User: The target is a bacterial SDR family NAD(P)-dependent oxidoreductase.

Target sequence: MSGRALLEVRDLAVQRGRGGVHLSHVLHACSLAVRRMKNGGRGGSIVNLSTIEAHRAASGFAVYSATKAAVEQFARTLAVEVAPDRIRVNNVAPDFVPTPNLERLAAGEHALADPRSAAIAIPMGRVGHVHDISNCVVFLASGLSSFITGTTLHPDGGTLASSGWFNWPGHGWANYAPADVLERTLEGDS

Starting minibinder: SEEDEEDSEVNMVELELEGPDGEENILVLMPPKTDSEEFEELVESVVDTLEEELGITVTKINVLD

The predicted pose of the binder on its target:
């Protein structure tokens, strides 16, 4: 039962390879899910896993972040179109969730393992846990969110909201490095 | 849908839930990346939360390619 989609998906940019998101596949999968829910007549809930990077810049991930932003906008429009069928469409956009891949990156390349980094960059002071994400998904799947469609939940510990501000030790939240931090950083070179 | 490609898979998971008054609800999860171990851990956490904390029965799990 493949090949016929609720929405025709053609000529959209697709990123292939590890770590990429295939936009055309996501749009096609959503269309199939909507068709099935309409045929069943029982409504449903579609939850797309997005990223904080769809809402702020992520150096090195331009195509990835653009693709996720496109999925979110598609989801918003789809939510309006399928609402009469009691189908809700929402997104969950997390940040810094410990996974085997992320933990390996943190140990080697990103310094995410240092709890002081989270305390400075994340308003809630810690990286996320898989349950922080699954709780959002469960909420959006349940009747507790029966009047919520076309939106994005952000289990990111406040990171999107603070965007560009850091909790500098001894100074609190600021969007530029304090003078004494600059002095210590510059003292390291003869 | 399409045949799996090496290195470019998007594995959608559909959960069938028992809704109020016997109505079926459908939850569709789209993965963030191709890392299946990460996505499987999330799916397990979602199922556990639904059943153990909310008492909602997951009647079927479909992996859609």
């Amino acid at each position: 039962m493949s090949g016929r989609a609720l929405l025709e998906v053609r000529d959209l940019a697709v990123q292939r390879g590890r770590g990429g998101v295939h936009l055309s596949h996501v749009l096609h999968a959503c269309s199939l899910a909507v068709r099935r829910m309409k045929n069943g007549g029982r409504g449903g809930s579609i939850v797309n896993l997005s990223t904080i990077e769809a809402h702020r810049a992520a150096s090195g991930f331009a195509v990835y972040s653009a693709t996720k932003a496109a999925v979110e906008q598609f989801a918003r429009t789809l939510a309006v179109e399928v609402a009469p069928d009691r189908i809700r469409v929402n997104n969950v956009a997390p940040d810094f969730v410990p996974t085997p891949n992320l933990e390996r990156l943190a140990a080697g390349e990103h310094a995410l393992a240092d709890p002081r980094s989270a305390a400075i960059a994340i308003p809630m002071g810690r990286v996320g846990h898989v349950h922080d994400i699954s709780n959002c998904v469960v909420f959006l799947a349940s009747g507790l969110s029966s009047f919520i469609t076309g939106t994005t939940l952000h289990p990111d510990g406040g990171t999107l909201a603070s965007s560009g501000w850091f909790n500098w030790p001894g100074h609190g939240w600021a969007n530029y490095a304090p003078a004494d931090v600059l002095e210590r950083t510059l003292e390291g070179d003869s | 849908s399409e045949e799996d490609e090496e290195d470019s898979e998007v594995n959608m998971v559909e959960l069938e839930l028992e809704g109020p008054d016997g109505e079926e609800n459908i939850l569709v999860l789209m993965p963030p990346k191709t890392d299946s171990e990460e996505f499987e851990e999330l799916v397990e956490s979602v199922v556990d939360t639904l059943e153990e904390e909310l008492g909602i029965t997951v009647t079927k799990i479909n992996v859609l390619d």

Model: Every structure and binding outcome here is predicted from modelled complexes, not measured.

User: What do the binder edits Pro32Thr and Leu64Phe do to affinity?

Model: They raise predicted affinity greatly, giving the current lead. At the binder's second strand, Thr32 trades proline's packing on target Leu49 for a hydrogen bond to its backbone, and still bonds to target Lys68. Loop residue 64, previously without a steady contact, now packs against target Leu32 and Arg36. Either edit could be responsible.

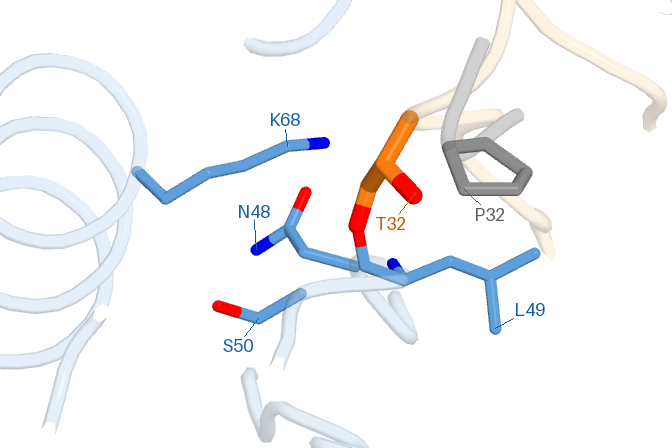
Pro32Thr beside target Leu49 and Lys68, with the old side chain gray, the new one orange and target residues blue. Each close-up shows one of several predicted models, with close polar atoms joined by dashes; some don't hold up in repeat predictions, and the text doesn't count them.

User: What's the verdict on Pro31Arg?

Model: Very favourable: predicted binding improves greatly, and this becomes the current lead. Proline only grazes target Leu49, whereas arginine packs against it, probably using its long hydrocarbon stem. Binder Glu9 also gains contacts with target His22 and His25, so the benefit may extend beyond this strand.

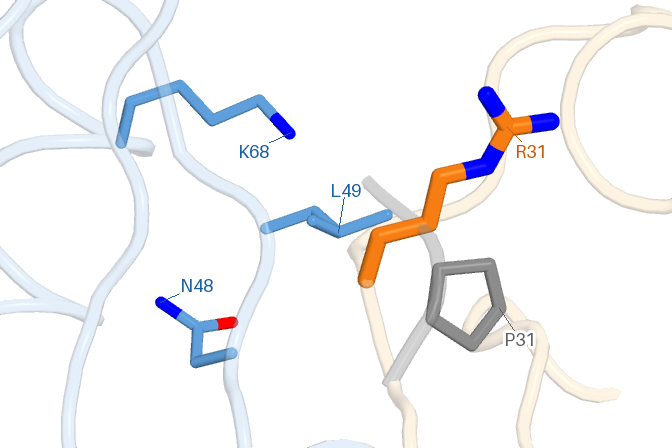
Pro31Arg with target Asn48, Leu49 and Lys68.

User: Does Glu9Gly with Ser45Glu improve on the current lead?

Model: No, predicted binding is on a par, so the lead stays. Gly9 loses the loop's packing on target Val21, His22 and His25 but retains a backbone hydrogen bond to His25. On the binder's helix, Glu45 packs more widely and switches its hydrogen bond from target Ser134 to His131. The effects may cancel, or both be small.

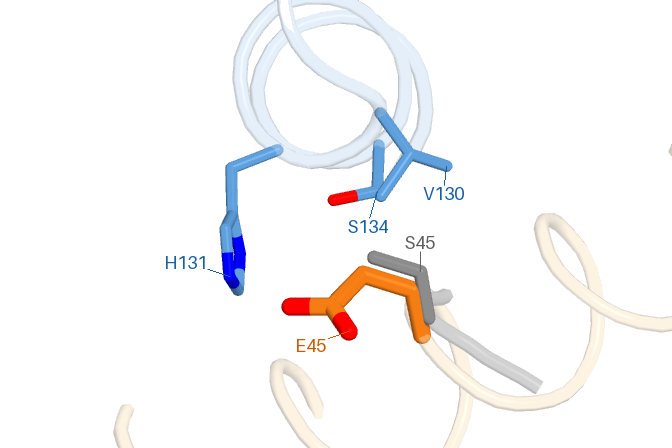
Ser45Glu with target Val130, His131 and Ser134.

User: How do Val46Tyr and Phe64Tyr affect affinity?

Model: They reduce predicted affinity sharply and are dropped. No reliable pose emerges. In the lead, helix residue Val46 fits against target Ser134 and Val137, where tyrosine may be too bulky, though the added hydroxyl at binder position 64 could also matter.

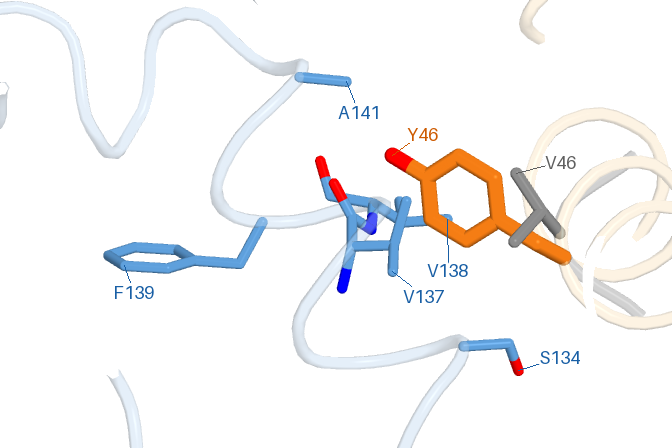
Val46Tyr laid onto the earlier design's pose, near target Ser134, Val137 and Val138.

User: What's the verdict on Met12Gln?

Model: Unfavourable, with weaker predicted binding, so methionine stays. From the binder's first strand, it packs on target Ala29 and Leu32. Glutamine only brushes that helix, and binder Phe64 loses Leu32 too. A polar amide probably suits this greasy patch poorly.

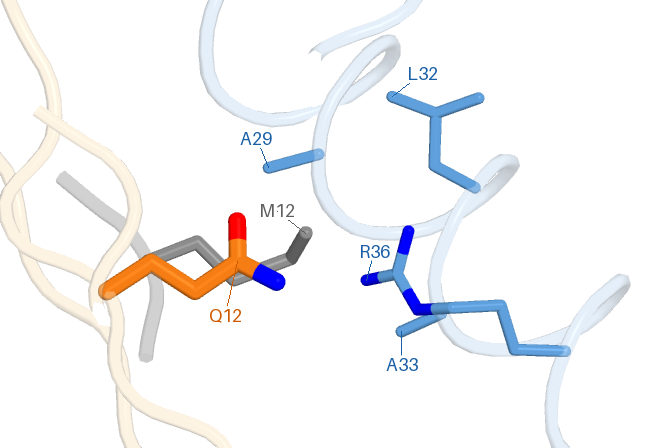
Met12Gln with target Ala29, Leu32, Ala33 and Arg36.

User: Does the Glu14Ile version bind better than the current lead?

Model: No, predicted binding declines steeply. Glu14, also on the first strand, forms a salt bridge with target Arg36, which uncharged isoleucine cannot do. The binder shifts and its Glu9 loses the target histidines, suggesting that the charge pair helps hold it in position.

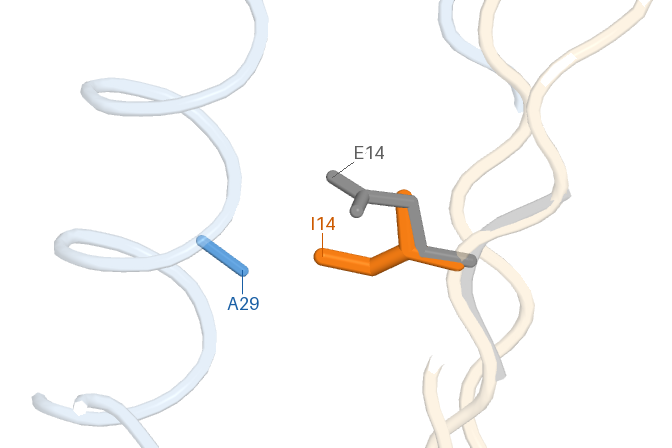
Glu14Ile near target Ala29, with the old binder laid onto the new pose.

User: What do Met30Ala and Phe64Tyr do to affinity?

Model: They lower predicted affinity sharply, so neither is kept. Ala30 preserves the strand's backbone hydrogen bonds to target Val47 and Leu49, but loses methionine's packing on target Cys30, Ile46 and Asn48. Binder Tyr64 hydrogen-bonds to target Arg36 but leaves Leu32. Lost hydrophobic packing is a plausible cause, at either position.

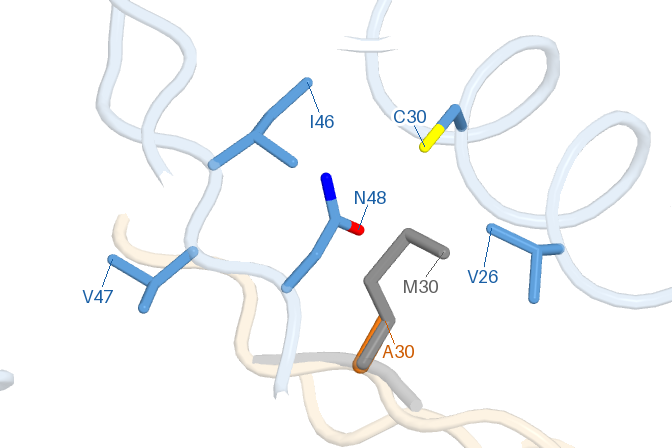
Met30Ala with target Cys30, Ile46, Val47 and Asn48.

User: And the verdict on Asp7Glu with Leu50Phe?

Model: Neutral: predicted binding is about the same, and the lead stands. Binder loop residue 7 hardly reaches target His25 either way. Helix residue Phe50 keeps target Val138 and adds Ala141, but binder Leu54 and Phe39 lose contacts, perhaps offsetting that gain.

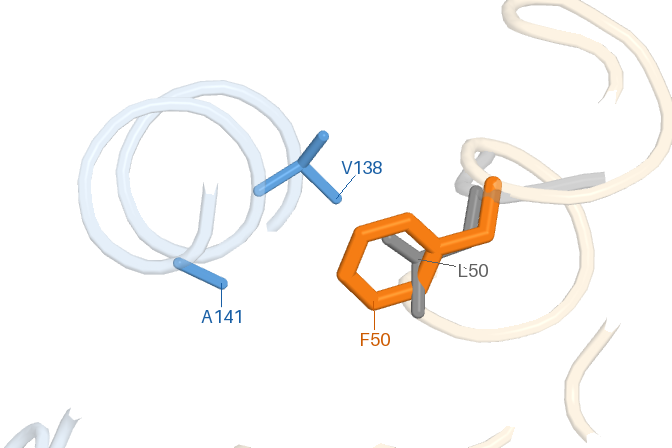
Leu50Phe with target Val138 and Ala141.

User: Is Leu50Lys an improvement on the current lead?

Model: No, predicted binding falls steeply, with no dependable pose. Leucine and phenylalanine both cover target Val138, so the likely problem is placing a charge against that nonpolar surface.

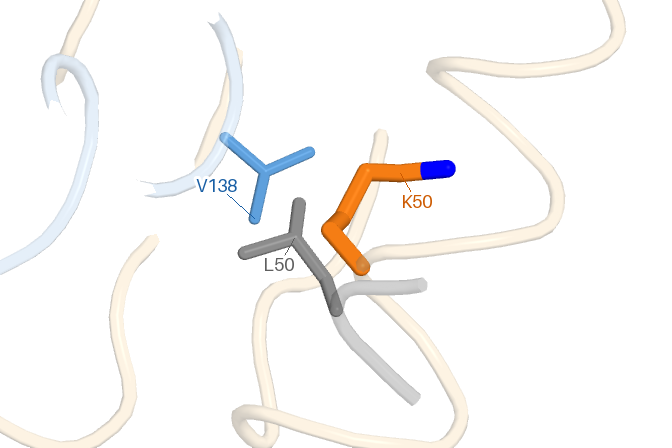
Leu50Lys with target Val138.

User: What do Leu42Trp and Thr49Phe do to affinity?

Model: They cut predicted affinity sharply and leave the pose uncertain, so both are dropped. On the lead's helix, Leu42 nestles among target Leu49, Val130, Ile133 and Ser134, while Thr49 rests on target Val138. Either large ring might crowd the helix away.

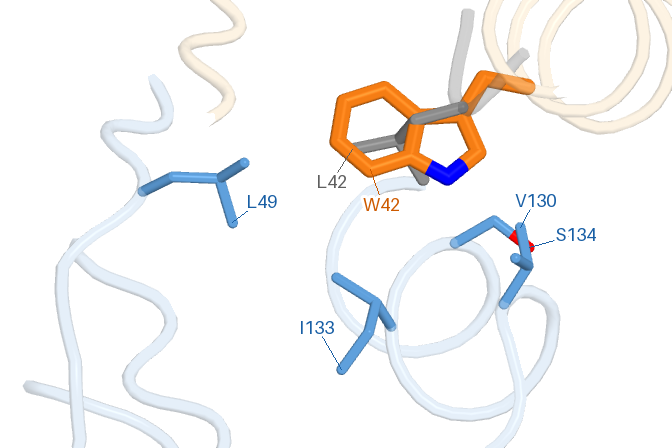
Leu42Trp with target Leu49, Val130, Ile133 and Ser134.

User: What's the verdict on Thr34Tyr?

Model: Strongly unfavourable: predicted binding is much weaker, and no convincing pose forms. This binder loop threonine has no steady target contact, so the contacts don't explain the loss.

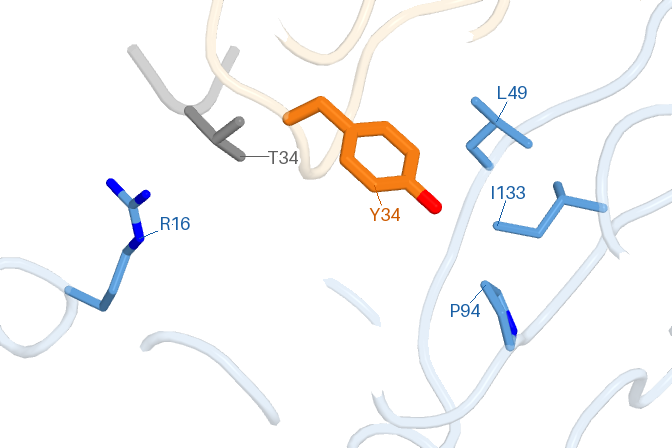
Thr34Tyr laid onto the earlier design's pose, near target Arg16, Leu49, Pro94 and Ile133.

User: Does Arg31Glu with Leu54Phe beat the current lead?

Model: No, predicted binding declines. Strand residue Glu31 still packs on target Leu49, and helix residue Phe54 on target Val138, though binder Phe39 loses Leu49. The charge reversal or the extra bulk could be responsible.

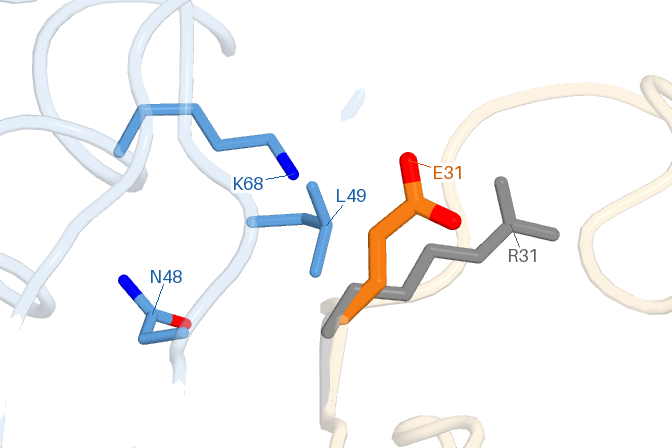
Arg31Glu with target Asn48, Leu49 and Lys68.

User: How do Ile26Glu and Ser45Glu change affinity?

Model: They leave predicted affinity about level and aren't carried forward. Strand residue Glu26 keeps its packing on target Met37 and its backbone pairing, and adds a salt bridge to target Arg42. Binder Glu45 again bonds to target His131. Extra polar contacts may gain little because water competes for them.

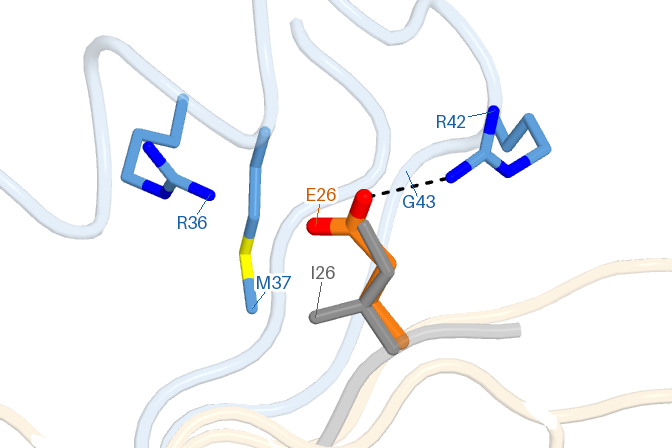
Ile26Glu with target Arg36, Met37 and Arg42.

User: What's the verdict on Glu9Met with Leu29Met?

Model: Unfavourable, with far weaker predicted binding. Met9 loses the loop's hydrogen bonds and scarcely meets target His25. Strand residue Met29 keeps target Val137 but loses Val47 and Leu49. The earlier Gly9 variant held up, which casts suspicion on position 29, though neither edit is isolated.

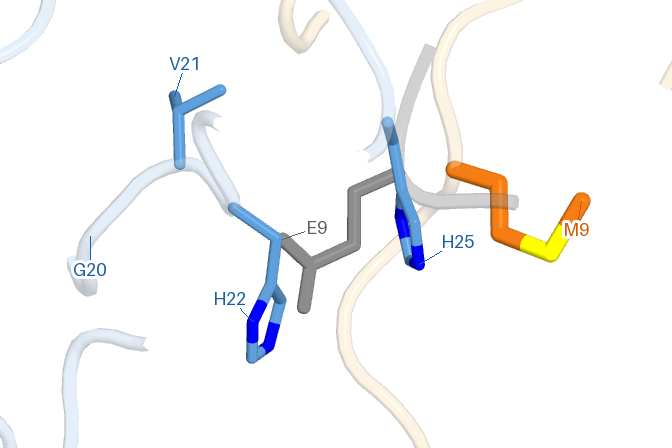
Glu9Met with target Val21, His22 and His25.

User: Does the Leu27Tyr version improve on the current lead?

Model: No, predicted binding drops greatly. Strand residue Leu27 tucks against target Ser45, Val137 and Ala141. Tyrosine merely skims Ser45 and the binder shifts, suggesting that the space cannot take its ring.

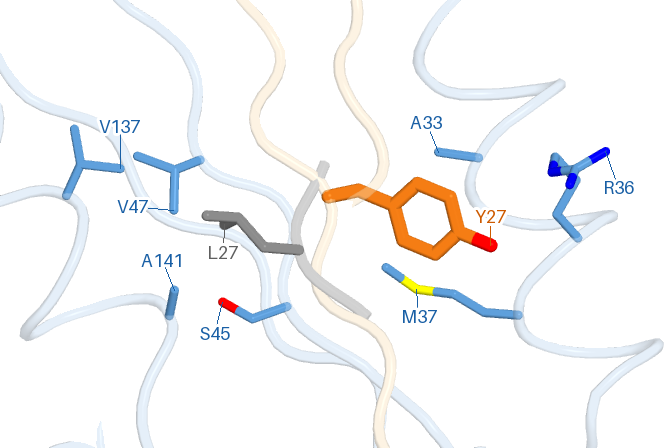
Leu27Tyr with target Ser45, Val47, Val137 and Ala141.

User: What does Arg31Tyr do to affinity?

Model: It reduces predicted affinity sharply, so arginine stays. Tyrosine still packs on target Leu49, but binder Glu9 loses the target histidines. Since glutamate also reaches Leu49, that contact alone cannot explain arginine's advantage. Its flexible reach or positive charge may matter.

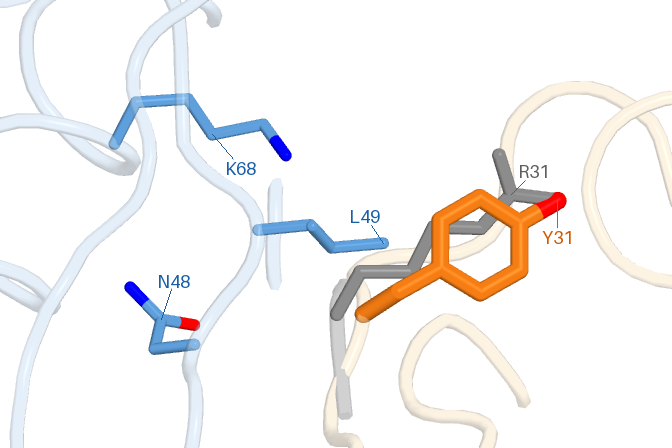
Arg31Tyr with target Asn48, Leu49 and Lys68.

User: Which design is best overall, and what does this target want?

Model: The best carries Pro31Arg, Pro32Thr and Leu64Phe, with a confidently modelled interface and far better predicted binding than the start.

Final minibinder: SEEDEEDSEVNMVELELEGPDGEENILVLMRTKTDSEEFEELVESVVDTLEEELGITVTKINVFD

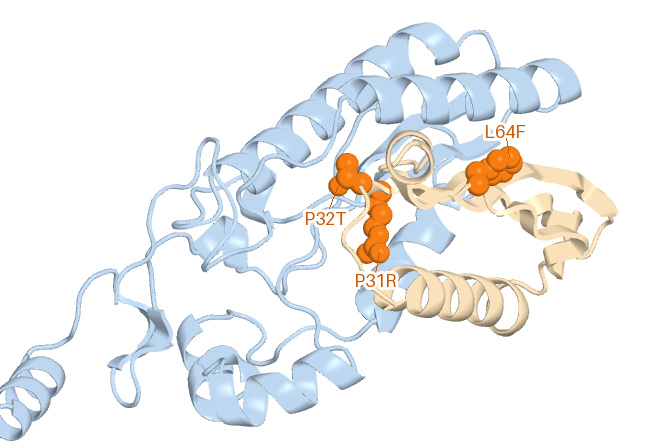
The final complex, with the target pale blue, the binder pale orange and side chains that differ from the start as orange spheres.

The predictions favor a binder strand, residues 26 to 30, that pairs with the backbone of target Ser45, Val47 and Leu49. Its Leu27, Leu29 and Met30 supply nonpolar packing, followed by Arg31 and hydrogen-bonding Thr32. Against target Ala29, Leu32 and Arg36, they favor hydrophobic Met12 and Phe64 alongside acidic Glu14. On the binder's helix, they favor moderately sized Leu42 and Val46 and a nonpolar residue 50, covering the target from Val130 to Val138.

Binder positions 26 and 45 appear to tolerate glutamate. The predictions argue against glutamine at 12, losing the acid at 14, lysine at 50, and tyrosine at 27, 31 or 34. Large rings at 42, 46 or 49, alanine at 30, methionine at 29 and tyrosine at 64 are also suspect, though seen only in paired edits.